The target is a thioredoxin-like fold domain-containing protein from Candidatus Niyogibacteria. Its binding site spans several helices, a strand residue and neighbouring loops, and the binder is an 85-residue minibinder. All structures are models, and whether a mutation helps, harms or leaves binding unchanged is computed rather than measured.

Target sequence: MNPENKKITYFYGNGCPFCEAIAPAVEKPASEGVEFEKLEVWEGTKHEKTYNETNQARMDSLKRHYDANCSGYMIVPSFYDAKQDRLICNPGSYENLKEWVFSVLNL

Starting binder sequence: GSNYEGMTQDEKIAQLIKDASEEIPDLADPKVAERSVQLFKENGFVAAVEYAASQAKSPSDRRLFRRLVKQFLVENGMLQPSYLN

In silico complex, binder last:
């Protein structure tokens, strides 16, 4: 499958409480025909993190979007749609995430 | 981290603003935290913290608040420490 085909990039880190809260919502959009490319940017605990250099570089490459859309906060969880070139940081809830996903996918 | 253990996301947002109000008195009105939590529910994290930042009356206090948000994010595993610089 072509990796640019209608996937939403999802950046997260192990031990991130806000990421844990939104995890069920990330699975629901997949069942509705939306696919997430899940990129773990770190593992371990918040005190002893092991960073994923490749996934971190992907997140760093989007700094301009974090500056424009997230007041400069380079945070997880965050979601990026390459087709529309749009990013949202921590939408907080399934409903907010769903609305954003539908808007970037024109559903 | 452990300072926020057991809190809901809403409670963490409220606690961030309460802690910030010790350095930024403009944020001490309980309605600021209440409104920020409501915005978190309606629009997500960035909306919540940008509203709270807007309640700080001076540009220097707004910059201070955003720095405190970055510290909060690191403590909650949402931001890598390298982004504090």
């Amino acid at each position: 499958m072509n990796p640019e085909n209608k996937k939403i990039t999802y950046f997260y880190g192990n031990g991130c409480p806000f990421c844990e809260a939104i995890a069920p919502a990330v699975e629901k959009p997949a069942s509705e025909g939306v696919e997430f490319e899940k990129l773990e940017v770190w593992e371990g605990t918040k005190h002893e993190k092991t960073y994923n250099e490749t996934n971190q570089a992907r997140m760093d490459s989007l700094k301009r979007h974090y500056d424009a859309n997230c007041s400069g906060y380079m945070i997880v969880p965050s979601f990026y749609d390459a087709k529309q070139d749009r990013l949202i940081c921590n939408p907080g809830s399934y409903e907010n995430l769903k609305e954003w996903v539908f808007s970037v996918l024109n559903l | 981290g452990s300072n926020y253990e057991g809190m809901t996301q809403d409670e963490k947002i409220a606690q961030l603003i309460k802690d910030a109000s010790e350095e930024i008195p403009d944020l001490a009105d309980p309605k600021v935290a209440e409104r920020s939590v409501q915005l978190f529910k309606e629009n997500g994290f960035v909306a919540a913290v940008e509203y709270a930042a807007s309640q700080a009356k001076s540009p220097s206090d707004r910059r201070l608040f955003r720095r405190l948000v970055k510290q909060f994010l690191v403590e909650n595993g949402m931001l890598q420490p390298s982004y504090l610089n």

In the starting model, binder helices 1 and 2 meet the target's Phe18, helices 3 and 4 lie along its Cys70 to Ile75 loop, and the binder's tail reaches target Trp42, Tyr51, Gln56 and Asp60. Mutations always refer to the binder, and each variant is built on and compared with the best design so far.

The first variant, L39K with Q80P, ranks about level with the start and is not kept. Position 39 makes no lasting target contact either way. In the tail, Pro80 still touches target Trp42 but gives up glutamine's contact with Tyr51 and hydrogen bond to Gln56. Binder Pro81 and Ser82 take these over, which may offset the loss.

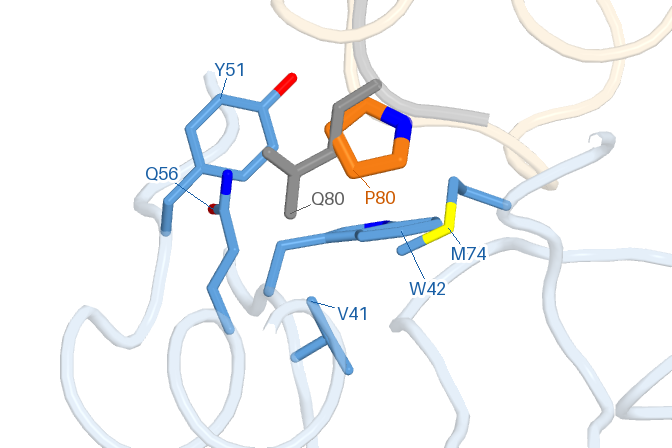
Q80P near target Trp42, Tyr51 and Gln56, with the old side chain gray, the new one orange and target residues blue. In every panel, a dashed line is a polar contact in that particular model; the text follows the consensus of the predictions, so the two can differ.

Q9N is predicted to improve binding and is carried forward. In helix 1, glutamine rests against target Phe18 and Ala21. The shorter asparagine keeps Phe18 and hydrogen bonds to the backbone of target Pro17, suggesting that its amide is better placed.

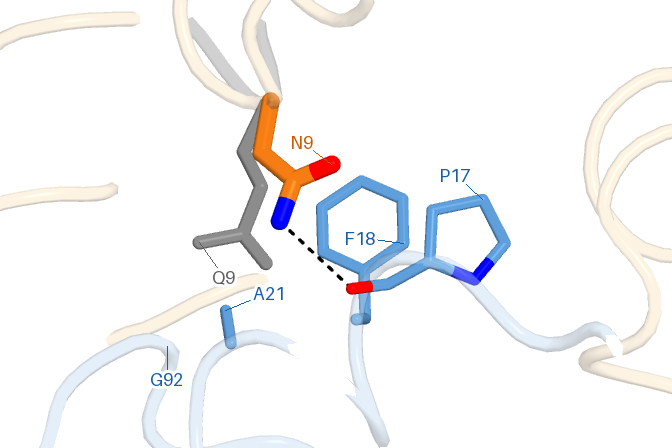
Q9N with target Pro17, Phe18 and Ala21.

F45W with F72M ranks far lower. Binder Phe45, in helix 3, normally contacts target Ile75 and Asn90 and shares a backbone hydrogen bond with the latter, while Phe72, in helix 4, meets target Phe18. The variant cannot be placed reliably on the target, so crowding by tryptophan and loss of the aromatic pairing remain only possible causes.

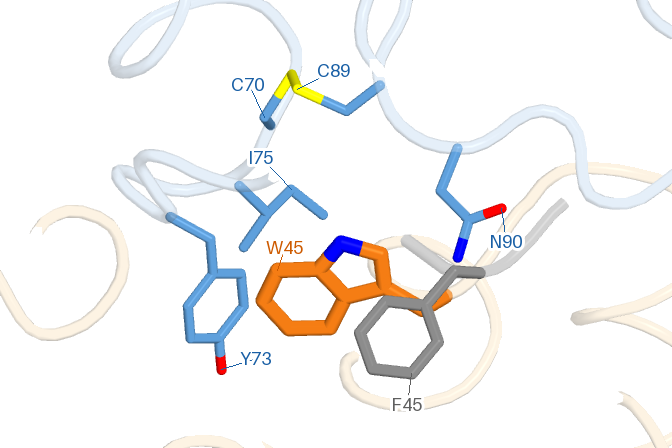
F45W laid onto the earlier design's pose, with target Cys70, Ile75 and Asn90.

E75A with Q80R is predicted to strengthen binding, and both mutations are retained. Arg80 trades glutamine's contacts with target Trp42 and Gln56 for contact with Tyr51 and a salt bridge to Glu53. Ala75, in helix 4, only grazes target Lys46, replacing a glutamate with no steady partner. The charge pairing is a plausible cause, though it is not tested alone.

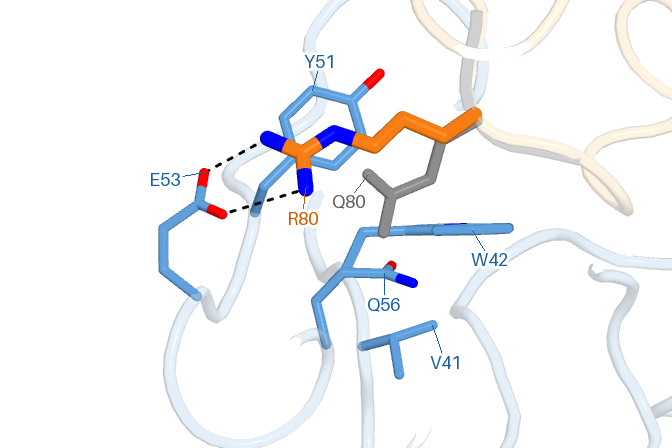
Q80R with target Trp42, Tyr51, Glu53 and Gln56.

N9M with R80Y is predicted to destabilize the complex greatly. Met9 touches target Pro17 and Phe18, but its side chain cannot supply asparagine's hydrogen bond. Tyr80 loses the Glu53 salt bridge and settles against target Trp42, Gln56, Met59 and Met74. Even with hydrogen bonds to Gln56 and the Met74 backbone, this broader contact apparently fails to compensate for the variant's losses.

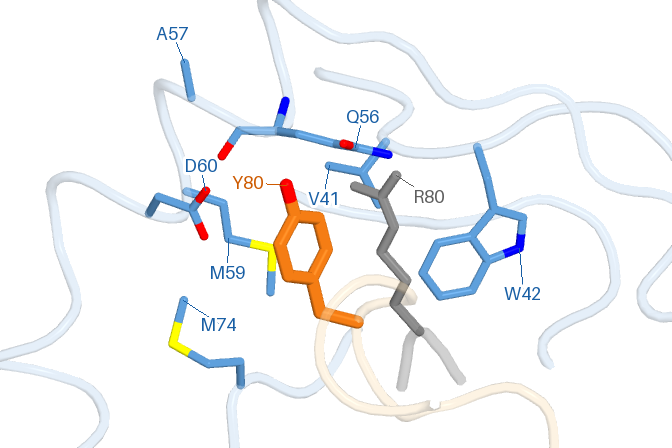
R80Y with target Trp42, Gln56, Met59 and Met74.

Combining N9H and E50A is predicted to impair binding. His9 stays against target Phe18 without bonding to Pro17, and Ala50, in helix 3, cannot make glutamate's hydrogen bond to target Ser71. Binder Ile13 and Phe72 also lose touch with Phe18. Either mutation could be responsible.

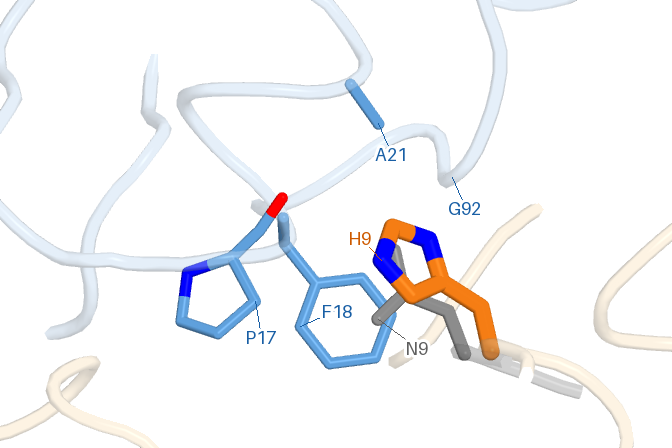
N9H with target Pro17, Phe18 and Ala21.

F40V with V46Q ranks much lower. In helix 2, Phe40 lies against target Phe18 and Gly92, whereas the smaller valine loses Phe18 and only skims the region around Gly92. In helix 3, Gln46 preserves valine's contact with target Cys70 and adds a hydrogen bond to Ser71. Lost aromatic packing may outweigh that gain.

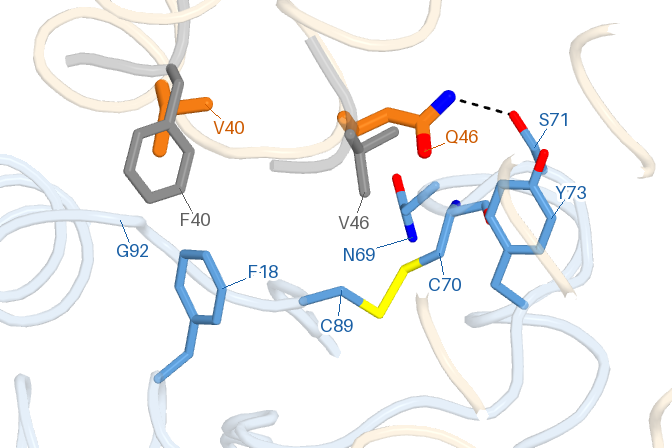
V46Q and F40V with target Phe18, Cys70, Ser71 and Gly92.

E42W with N76D is predicted to weaken binding. Position 42, in helix 2, hardly reaches target Asn96 with either side chain. In helix 4, Asp76 exchanges faint contacts around target Pro17 and Phe18 for a salt bridge to Lys46. Meanwhile binder Ile13 leaves target Phe18 and binder Met78 leaves target Asn90, so the new charge pair may come at the expense of packing.

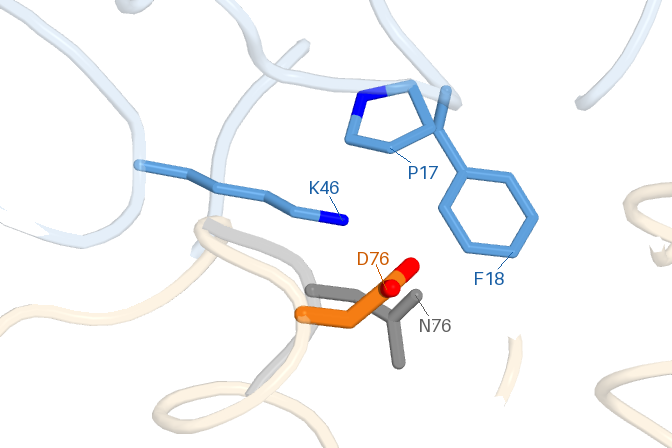
N76D with target Pro17, Phe18 and Lys46.

L79M ranks higher and joins the best design so far. Leucine at this tail position sits against target Met74 and Ile75, while the more flexible methionine only brushes these residues and Trp42. The contacts do not explain the gain.

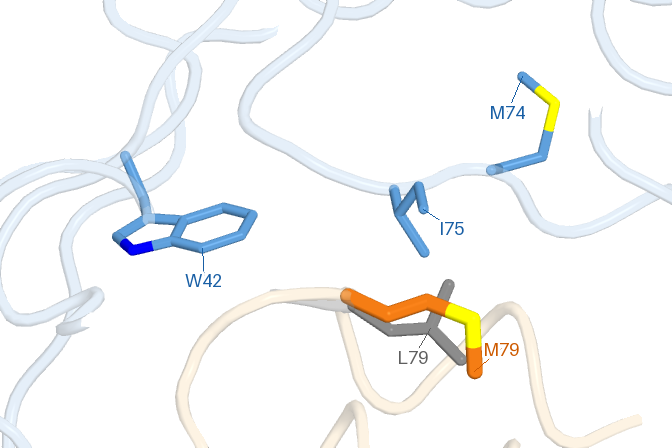
L79M with target Trp42, Met74 and Ile75.

I13V leaves predicted binding essentially unchanged and is set aside. Both branched side chains reach target Phe18 from helix 1, suggesting that isoleucine's extra carbon matters little.

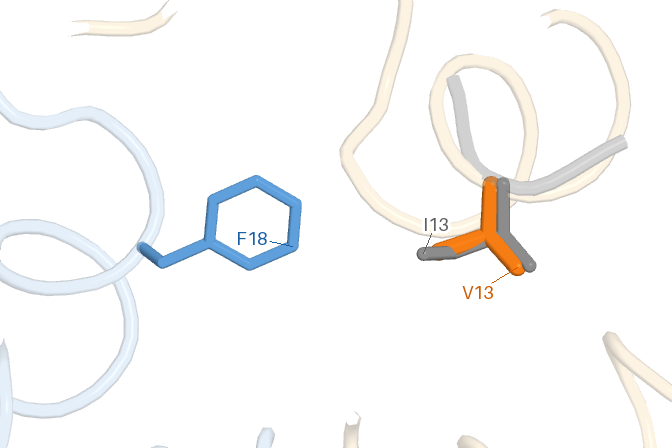
I13V with target Phe18.

V69P with Y83W is predicted to impair binding. Pro69 keeps valine's contact with target Tyr73, although proline may strain helix 4. In the tail, Trp83 still meets target Met74 but lacks tyrosine's hydroxyl, and the hydrogen bonds to target Gln56 and Asp60 disappear. Either effect could contribute.

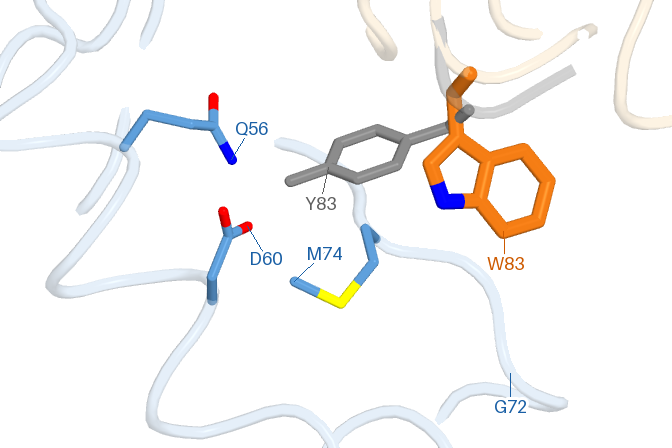
Y83W with target Gln56, Asp60 and Met74.

L73F ranks lower. Like leucine, the phenylalanine in helix 4 contacts target Tyr73 and Ile75, but binder Phe45 now leaves Ile75 and touches target Phe18, while binder Met78 gains Ile75. The larger ring may be displacing its neighbours.

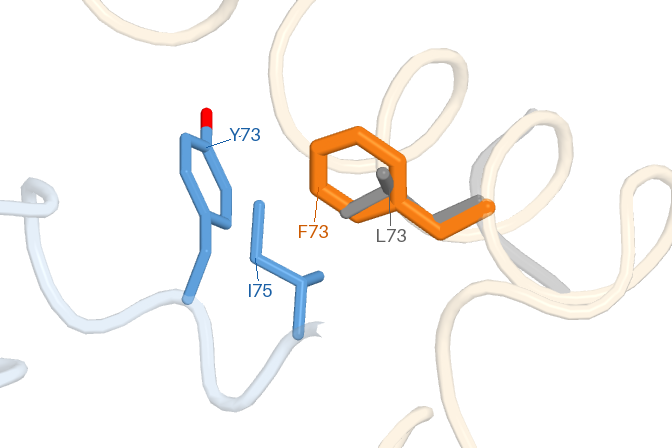
L73F with target Tyr73 and Ile75.

N43K makes no appreciable difference to predicted binding and is not adopted. From the interface edge in helix 2, both side chains merely graze target Pro91 and Asn96, and the added charge finds no partner.

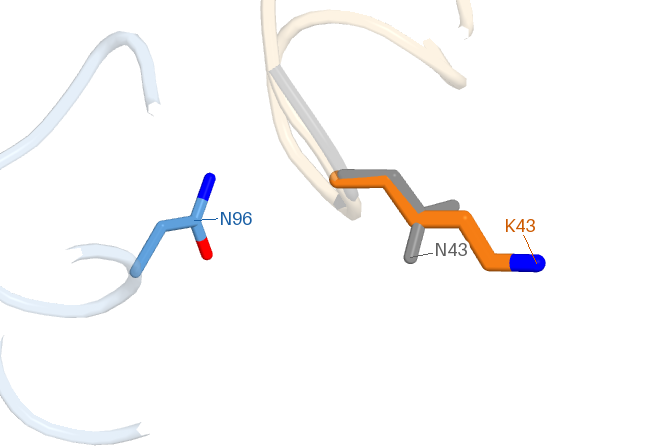
N43K with target Asn96.

K12R with L73A is predicted to stabilize the complex, and both are carried forward. In helix 1, Arg12 lies against target Pro17 and Phe18, which lysine scarcely touches. Ala73 surrenders most of leucine's contact with target Tyr73 and Ile75, while binder Met78 gains Ile75. Arginine's flat guanidinium group may suit the rings, or alanine may relieve crowding; the variant does not separate these effects.

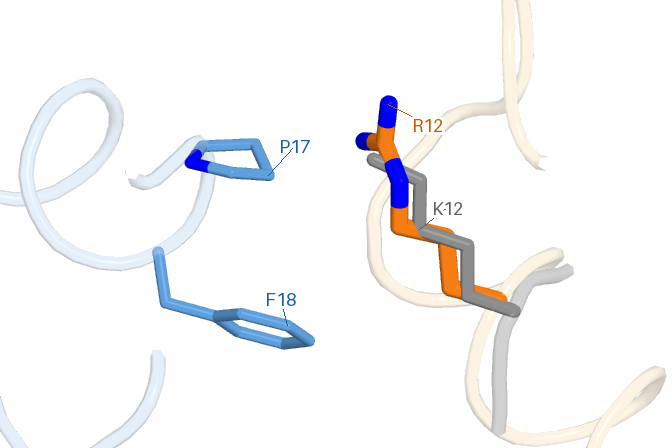
K12R with target Pro17 and Phe18.

N9Y with F72E is predicted to weaken binding severely. Tyr9 spreads across target Phe18, Ala21, Ile22 and Gly92 and hydrogen bonds to Asn90, while binder Arg12 takes over the bond to target Pro17. Glu72, however, loses phenylalanine's contact with Phe18, and binder Glu50 releases target Ser71. Replacing a hydrophobic ring with a charge is probably costly, though tyrosine's bulk may also matter.

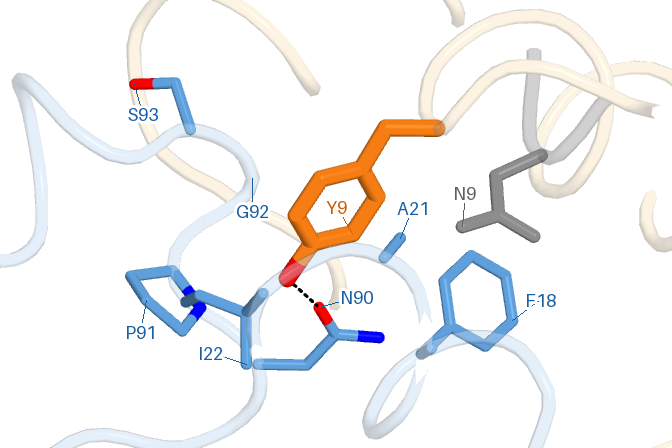
N9Y with target Phe18, Ala21, Ile22 and Asn90.

M79L with R80Q ranks far lower. Restoring these starting residues keeps position 79 against target Ile75 and adds Tyr73, but Gln80 abandons target Tyr51 and the Glu53 salt bridge for Met59 and Met74. Binder Arg12 and Phe72 also lose target Phe18. The result fits the earlier gains from variants introducing Met79 and Arg80, without apportioning the loss.

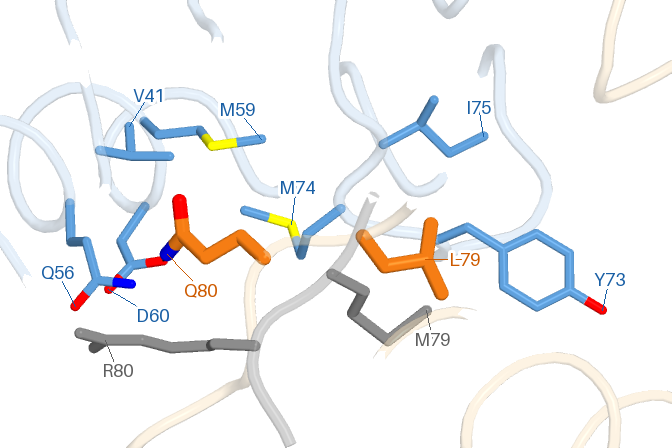
R80Q and M79L with target Gln56, Met59, Met74 and Ile75.

The best design overall carries Q9N, K12R, L73A, E75A, L79M and Q80R. It ranks far higher than the start, and its interface is modelled with confidence.

Final binder sequence: GSNYEGMTNDERIAQLIKDASEEIPDLADPKVAERSVQLFKENGFVAAVEYAASQAKSPSDRRLFRRLVKQFAVANGMMRPSYLN

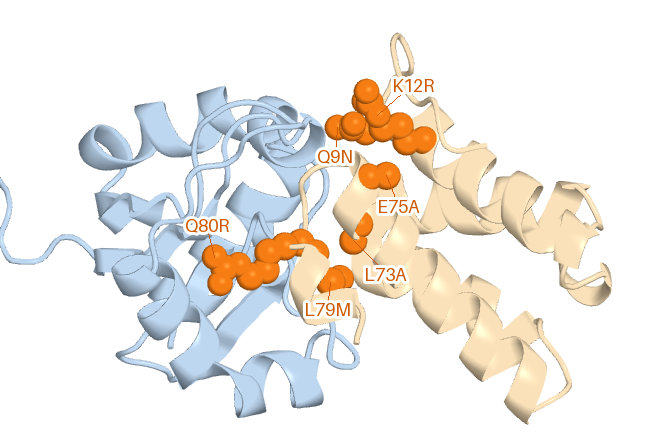
The final complex, with the target pale blue, the binder pale orange and side chains that differ from the start as orange spheres.

The predictions favor a binder that surrounds target Phe18, using aromatic rings at 40 and 72, a branched hydrophobic residue at 13, arginine at 12 and a short amide at 9 that bonds to the target's Pro17 backbone. Binder Phe45 and Met78 cover target Ile75 and make backbone hydrogen bonds to Asn90 and Val76, respectively, with methionine preferred to leucine at 79. The favored polar anchors are binder Glu50 with target Ser71, Arg80 with Glu53, and Tyr83 with Gln56 and Asp60.

The models argue against a bulky ring at binder position 73, longer or aromatic side chains at 9, and replacing the phenylalanines at 40, 45 and 72, although only the first of these is tested alone. New hydrogen bonds or salt bridges are not predicted to pay off when established packing and polar anchors are lost with them.